# Side-chain substitutions in a nanobody against Mini-ribonuclease 3

The starting design is a 118-residue nanobody that rests all three CDR loops against a largely helical face of Mini-ribonuclease 3. All structures and outcomes here are computed predictions, not laboratory measurements.

Target sequence: MDNQQDNHIKLLNPLTLAYMGDAVLDQYVRTYIVLKLKSKPNKLHQMSKKYVSAKSQAQTLEYLMEQEWFTDEEMDILKRGRNAKSHTKAKNTDVQTYRKSSAIEAVIGFLYLEKREERLEALLNKIITIVNER

Starting nanobody: EVQLQASGGGLVQPGGSLRLSCAASGINLDYILVSWYRQAPGKQREVVATIMTEDVRTYQDSVEGRFTISRDMAKNTVYLQMNSLKPEDTAVYFCNAKRVVNLGKGYWGQGTQVTVSS

This is the structural model for those sequences.
Amino acid sequence: MDNQQDNHIKLLNPLTLAYMGDAVLDQYVRTYIVLKLKSKPNKLHQMSKKYVSAKSQAQTLEYLMEQEWFTDEEMDILKRGRNAKSHTKAKNTDVQTYRKSSAIEAVIGFLYLEKREERLEALLNKIITIVNER
Amino acid sequence: EVQLQASGGGLVQPGGSLRLSCAASGINLDYILVSWYRQAPGKQREVVATIMTEDVRTYQDSVEGRFTISRDMAKNTVYLQMNSLKPEDTAVYFCNAKRVVNLGKGYWGQGTQVTVSS
């Protein structure tokens, strides 16, 4: 009897996980915006930045950390994501913002690839709610 | 196993009200796209109302102001409150749940008949 579990997803490079998470977040946000705005295409890009900019993602991460919203497993992904080296040579402030945005995207990518659909949906909806209340 | 149970249909006089319910098991309706559709005899199924989050609710023009889609998180149920009903609202009503994060998937409930008769 073979009880092996596939856990290769959590071993992926955090930047690779964030690569997927960026797409997942963007797709969810675009769905929300399209349904909310309907026929105002000029405002879709401007509205999207509220949710998916590095600054917005970093602020959302900080809030969720303060609320202790993440599981231990997700915290492990976040810590690895924040410690990952960036290939950009941004200023220190920009570097911290970029690291935080990449970290929350790594969690999103992890949940998506692990097919943790309900938890992923809870996180994505929480991001929408946090940004809307800001 | 995802299951949707639509209920609350019936016969009502013009101007009356009904509340349809779409109760779910195997899926949490709080964070997904839930829509009510209707199909009148001889016509194609058409969307009536959609909810995504508490601040995004959309309605077909012919029902806006009369119908309200809402969600009860504790009961994992989405409602369609139908007020000021007209004979042209007569149809079989269906609920649909679709995960935004997994495009192409959708779950359908069985229909519930609404008949508005003078």

Numbering is sequential along each chain, with no antibody scheme applied. In CDR1, Y31 lies against target E121, A122 and N125. CDR2 covers the patch around target Y32, L35 and K36. In CDR3, V100 meets target Y28 and T31, while R99 forms salt bridges with target E117 and E121.

Each trial is compared with the reference, the best design so far.

## Trial 1: T53N

What does asparagine do in place of this CDR2 threonine?

Prediction: T53N leaves modelled binding about the same. N53 keeps threonine's contact with target Y32 and also reaches I128, but a polar amide may gain little from touching a hydrocarbon side chain. T53 stays.

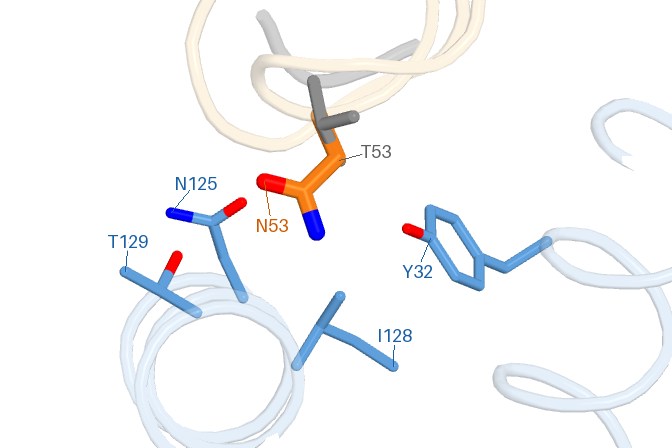
T53N beside target Y32, N125, I128 and T129, with the old side chain gray, the new one orange and target residues blue. The close-ups each come from a single predicted structure, whose polar contacts are dashed; some don't hold up in repeat predictions, and the text doesn't count them.

## Trial 2: D55A

What follows from trimming a CDR2 aspartate to alanine?

Prediction: D55A is predicted to weaken binding and is dropped. D55 hydrogen-bonds to target Y32 and forms a salt bridge with K36, neither of which a methyl group can do. Binder T53 also loses touch with target Y32. A new salt bridge from binder K105 to target E117 apparently falls short of compensating.

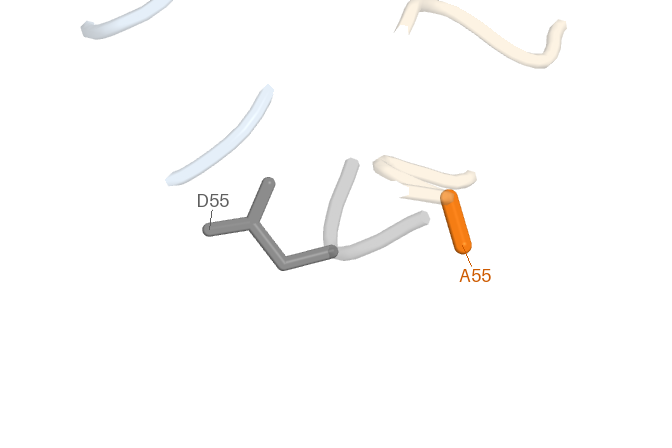
D55A, with the old binder laid onto the new pose.

## Trial 3: M52Y

How does tyrosine compare with methionine in CDR2?

Prediction: M52Y is predicted to destabilize the complex, so M52 stays. Methionine nestles among target Y28, T31, Y32 and L35. Tyrosine hydrogen-bonds to Y28 but gives up close packing with Y28 and T31, suggesting that a flexible chain fits this surface better than a rigid ring.

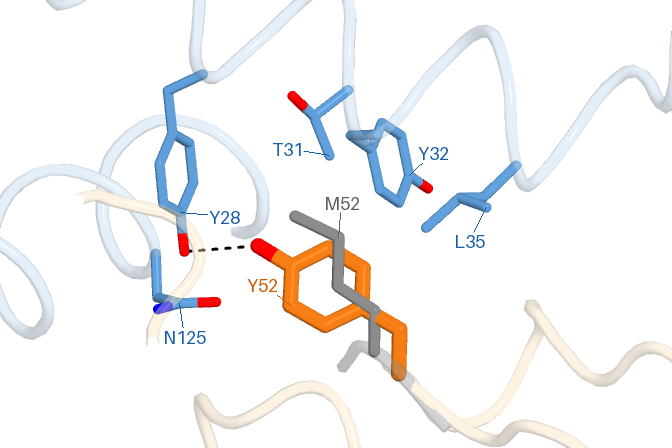
M52Y among target Y28, T31, Y32, L35 and N125.

## Trial 4: V100F and L103D

What happens when CDR3 takes a phenylalanine and an aspartate?

Prediction: V100F with L103D is predicted to weaken binding greatly, and neither is kept. In the reference, V100 sits against target Y28 and T31 with its backbone hydrogen-bonded to Q27, which binder L103 grazes. The variant cannot be placed reliably, so its contacts are unknown. Either the added bulk or the new charge could be responsible.

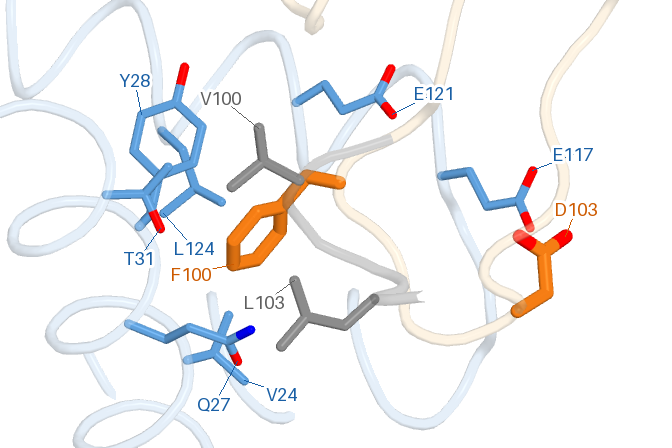
V100F and L103D with target residues including Q27, Y28, T31 and E121.

## Trial 5: D55N, V56S and V100M

How does the complex respond to changing CDR2 and CDR3 together?

Prediction: D55N, V56S and V100M are predicted to destabilize it severely and are discarded. They remove the charge facing target K36, shrink the valine touching target Y32 and L35, and lengthen the side chain beside target Y28. With the resulting pose uncertain, no single cause stands out.

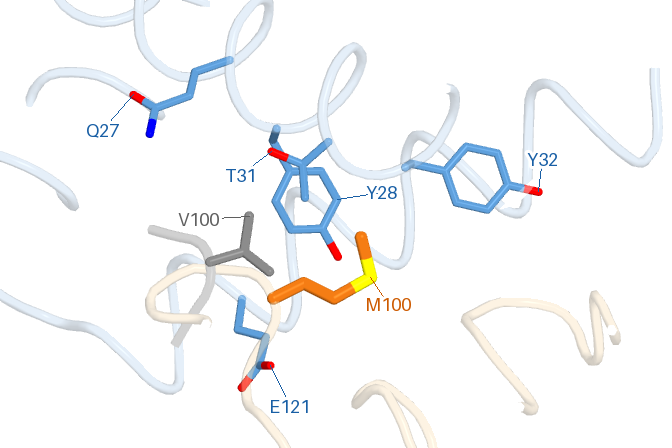
V100M with target Q27, Y28, T31, Y32 and E121.

## Trial 6: I32L and T53V

What comes of two swaps that preserve side-chain size?

Prediction: I32L with T53V is predicted to strengthen binding, and this becomes the reference. Binder residue 32 only brushes target E121 either way. Valine replaces threonine's hydroxyl with a methyl, keeping target Y32 and adding N125 and I128. A nonpolar group plausibly suits the space between Y32 and I128, though neither substitution is tested alone.

Other contacts shift too. Binder L33 meets target L35, binder E54 hydrogen-bonds to target T129, and the backbone of binder D30 bonds to target N125. Binder D55 releases target Y32 and K36, so those contacts seem dispensable in this arrangement.

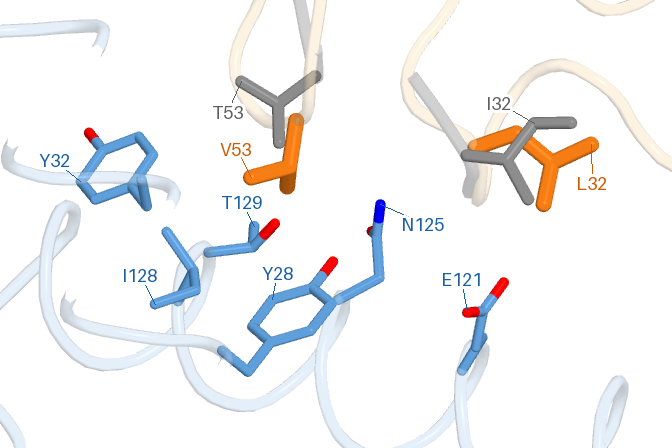
T53V and I32L with target Y28, Y32, E121, N125, I128 and T129.

## Trial 7: Y31L

How does leucine fare in place of this CDR1 tyrosine?

Prediction: Y31L is predicted to stabilize the complex and is carried forward. In the reference, Y31 touches target E118, E121, A122 and N125, and leucine retains all but E118. The smaller side chain may sit more comfortably over target A122, although no new contact explains the gain.

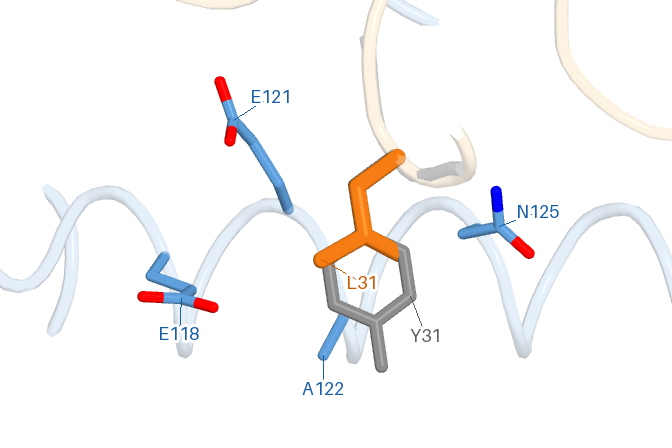
Y31L beside target E118, E121, A122 and N125.

## Trial 8: R57T and K105N

What is the effect of removing two peripheral positive charges?

Prediction: With R57T and K105N, expected binding is essentially unchanged, and the reference stands. R57 skims target L35, and threonine only skims L35 and K38. Binder position 105 has no lasting partner in either form, so there seems little to gain or lose.

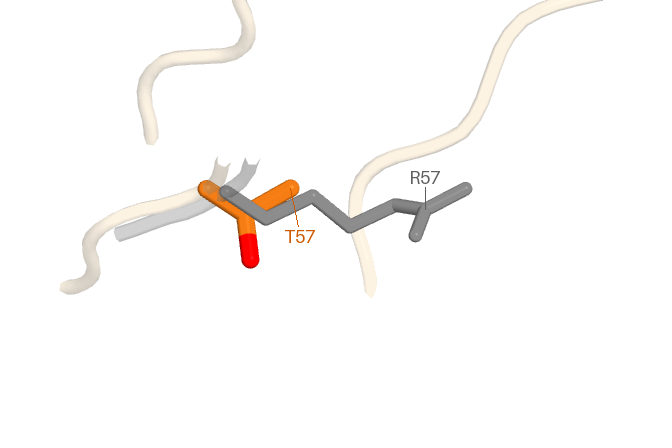
R57T in the binder.

## Trial 9: D30N, G104N and G106Q

What do amide side chains do in place of an aspartate and two glycines?

Prediction: Together, D30N, G104N and G106Q are predicted to strengthen binding, and all join the reference. D30's backbone hydrogen bond to target N125 fades to a glancing contact, and binder positions 104 and 106 engage the target neither before nor after.

Between them, however, binder K105 now forms a salt bridge with target E117. Replacing flexible glycines may steady the loop, and shedding a negative charge may help near an acidic surface, but the contributions cannot be separated.

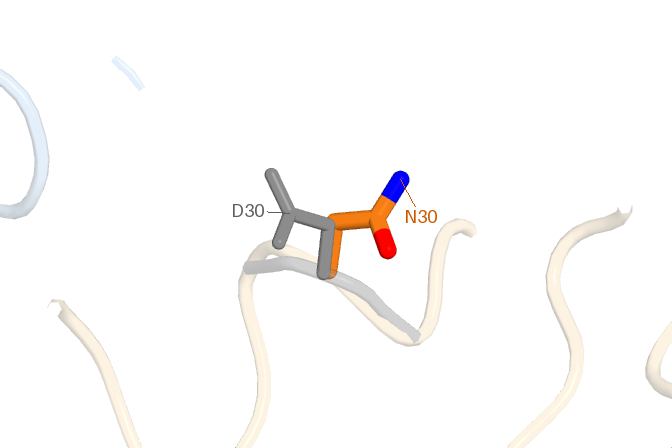
D30N in the binder.

## Trial 10: L31F, L32G and R99E

What if CDR1 is reshaped while a CDR3 charge is reversed?

Prediction: L31F, L32G and R99E are predicted to weaken binding sharply and are not kept. Binder F31 and G32 retain their predecessors' partners. E99 loses arginine's salt bridges to target E117 and E121 and puts a negative charge beside E117. Repulsion is a likely contributor, and new backbone hydrogen bonds from binder V100 and V101 to target E121 do not rescue the design.

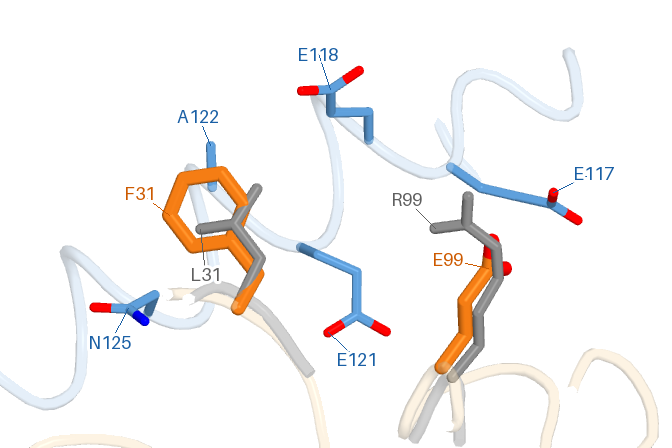
L31F and R99E with target E117, E118, E121, A122 and N125.

## Trial 11: N28M and R99N

How do a CDR1 methionine and a CDR3 asparagine affect the complex?

Prediction: N28M with R99N is predicted to destabilize it greatly, leaving the reference in place. Binder N28 hardly reaches target E118, whereas R99 pairs with target E117 and E121. A short, neutral asparagine probably cannot fill arginine's role, but the variant has no dependable pose to confirm this.

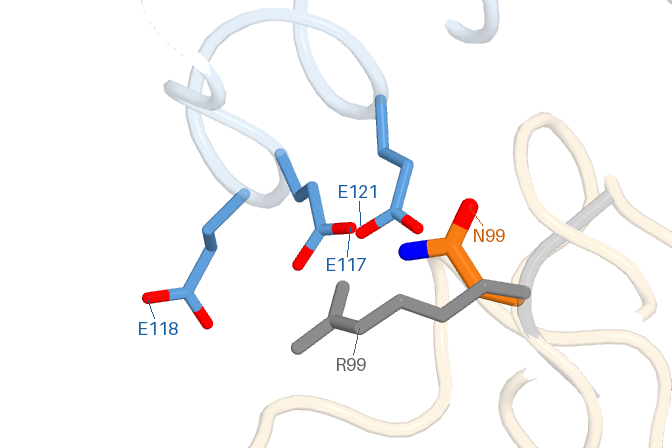
R99N near target E117, E118 and E121, with the variant laid onto the earlier design's pose.

## Trial 12: E54R and L103D

What results from a positive charge in CDR2 and a negative one in CDR3?

Prediction: E54R with L103D is predicted to weaken binding severely and is set aside. In the reference, E54 hydrogen-bonds to target T129 and N132, while binder L103 lightly touches target Q27. Arginine may be a poor substitute for a hydrogen-bond acceptor. However, the variant's placement is unresolved, and L103D also features in trial 4's large loss.

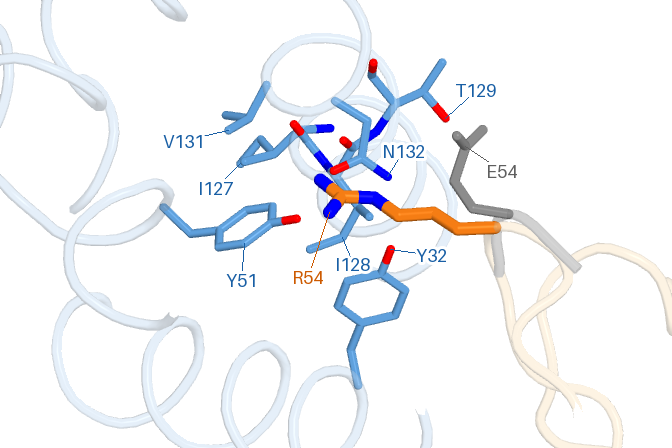
E54R near target residues including I128, T129 and N132, with the variant laid onto the earlier design's pose.

## Trial 13: E54Y and R99Y

What happens when two charged interface residues become tyrosines?

Prediction: E54Y with R99Y makes little difference to computed stability and is not adopted. Y54 trades hydrogen bonding for contact across target T129, N132 and E133. Y99 loses the salt bridges but lies along target E117, E118 and E121, while binder V100 gains a backbone hydrogen bond to E121. Broad ring surfaces may offset the lost polar interactions, so a charge at binder position 99 appears not to be essential.

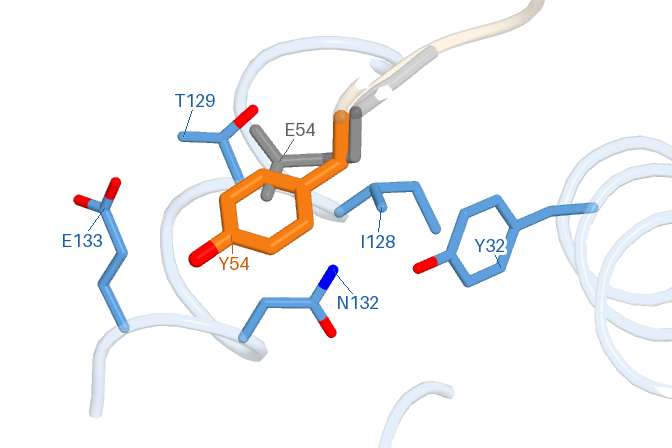
E54Y beside target Y32, I128, T129, N132 and E133.

## Trial 14: E54R, V56I and N102R

How does the interface take two arginines and an isoleucine?

Prediction: The combination of E54R, V56I and N102R is predicted to destabilize the complex substantially and is dropped. I56 keeps valine's partners. R102 turns a faint contact with target E117 into a salt bridge and hydrogen-bonds to the backbone of target Y112.

Meanwhile, R54 loses target T129 and N132, and binder M52, V53 and K105 lose packing against target T31, N125 and E117, respectively. These scattered losses apparently outweigh the local gain.

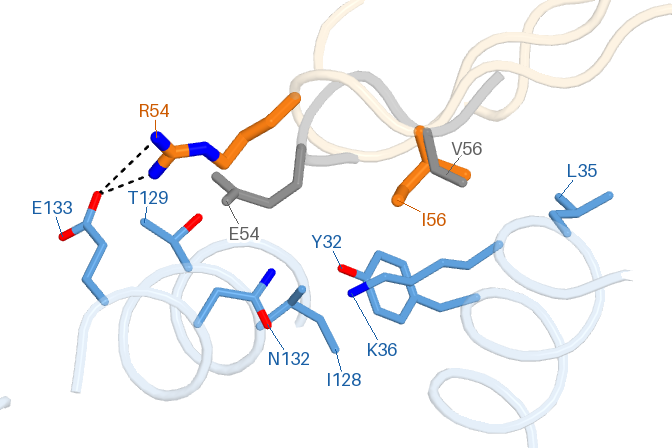
V56I and E54R with target residues including Y32, L35, K36, T129 and N132.

## Trial 15: M52L and V100S

What do leucine and serine do at these central positions?

Prediction: M52L with V100S is predicted to weaken binding greatly, so neither is kept. L52 holds target Y32 and L35 but loses Y28 and T31. S100 keeps target Y28, loses T31, and moves its backbone hydrogen bond from Q27 to E121.

Binder V53 and E54 also lose contacts, although D55 regains target Y32 and K36. Thinner nonpolar coverage around target Y28 and T31 is a plausible cause.

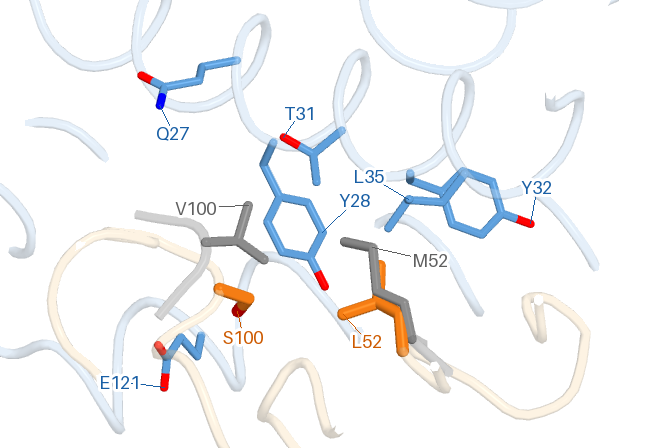
M52L and V100S with target Q27, Y28, T31, Y32, L35 and E121.

## The final design

The best design comes from trial 9 and carries D30N, Y31L, I32L, T53V, G104N and G106Q. Together they are predicted to strengthen binding greatly over the start, and the interface is modelled with confidence.

Final nanobody: EVQLQASGGGLVQPGGSLRLSCAASGINLNLLLVSWYRQAPGKQREVVATIMVEDVRTYQDSVEGRFTISRDMAKNTVYLQMNSLKPEDTAVYFCNAKRVVNLNKQYWGQGTQVTVSS

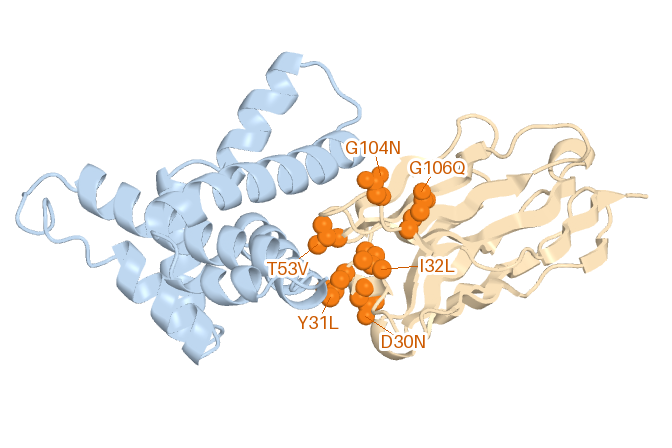
The whole final complex, with the target pale blue, the binder pale orange and side chains that differ from the start as orange spheres.

## What this target wants from a binder

The predictions favor a nonpolar center of modestly sized side chains. Binder M52 and V100 cover target Y28 and T31, V53 spans target Y32 and I128, L33 and V56 meet target L35, and V101 reaches target L120. Single substitutions support methionine over tyrosine at binder position 52 and leucine over tyrosine at 31.

Around that center, they favor matched polar partners: binder E54 for target T129 and N132, and binder R99 and K105 for the acidic patch around target E117. Tyrosines at 54 and 99 are tolerated as a pair.

The predictions argue against glutamate or asparagine at binder position 99, arginine at 54, aspartate at 103, leucine at 52, and larger or polar replacements for V100. Each of these appears only alongside other substitutions, so its individual cost remains an inference.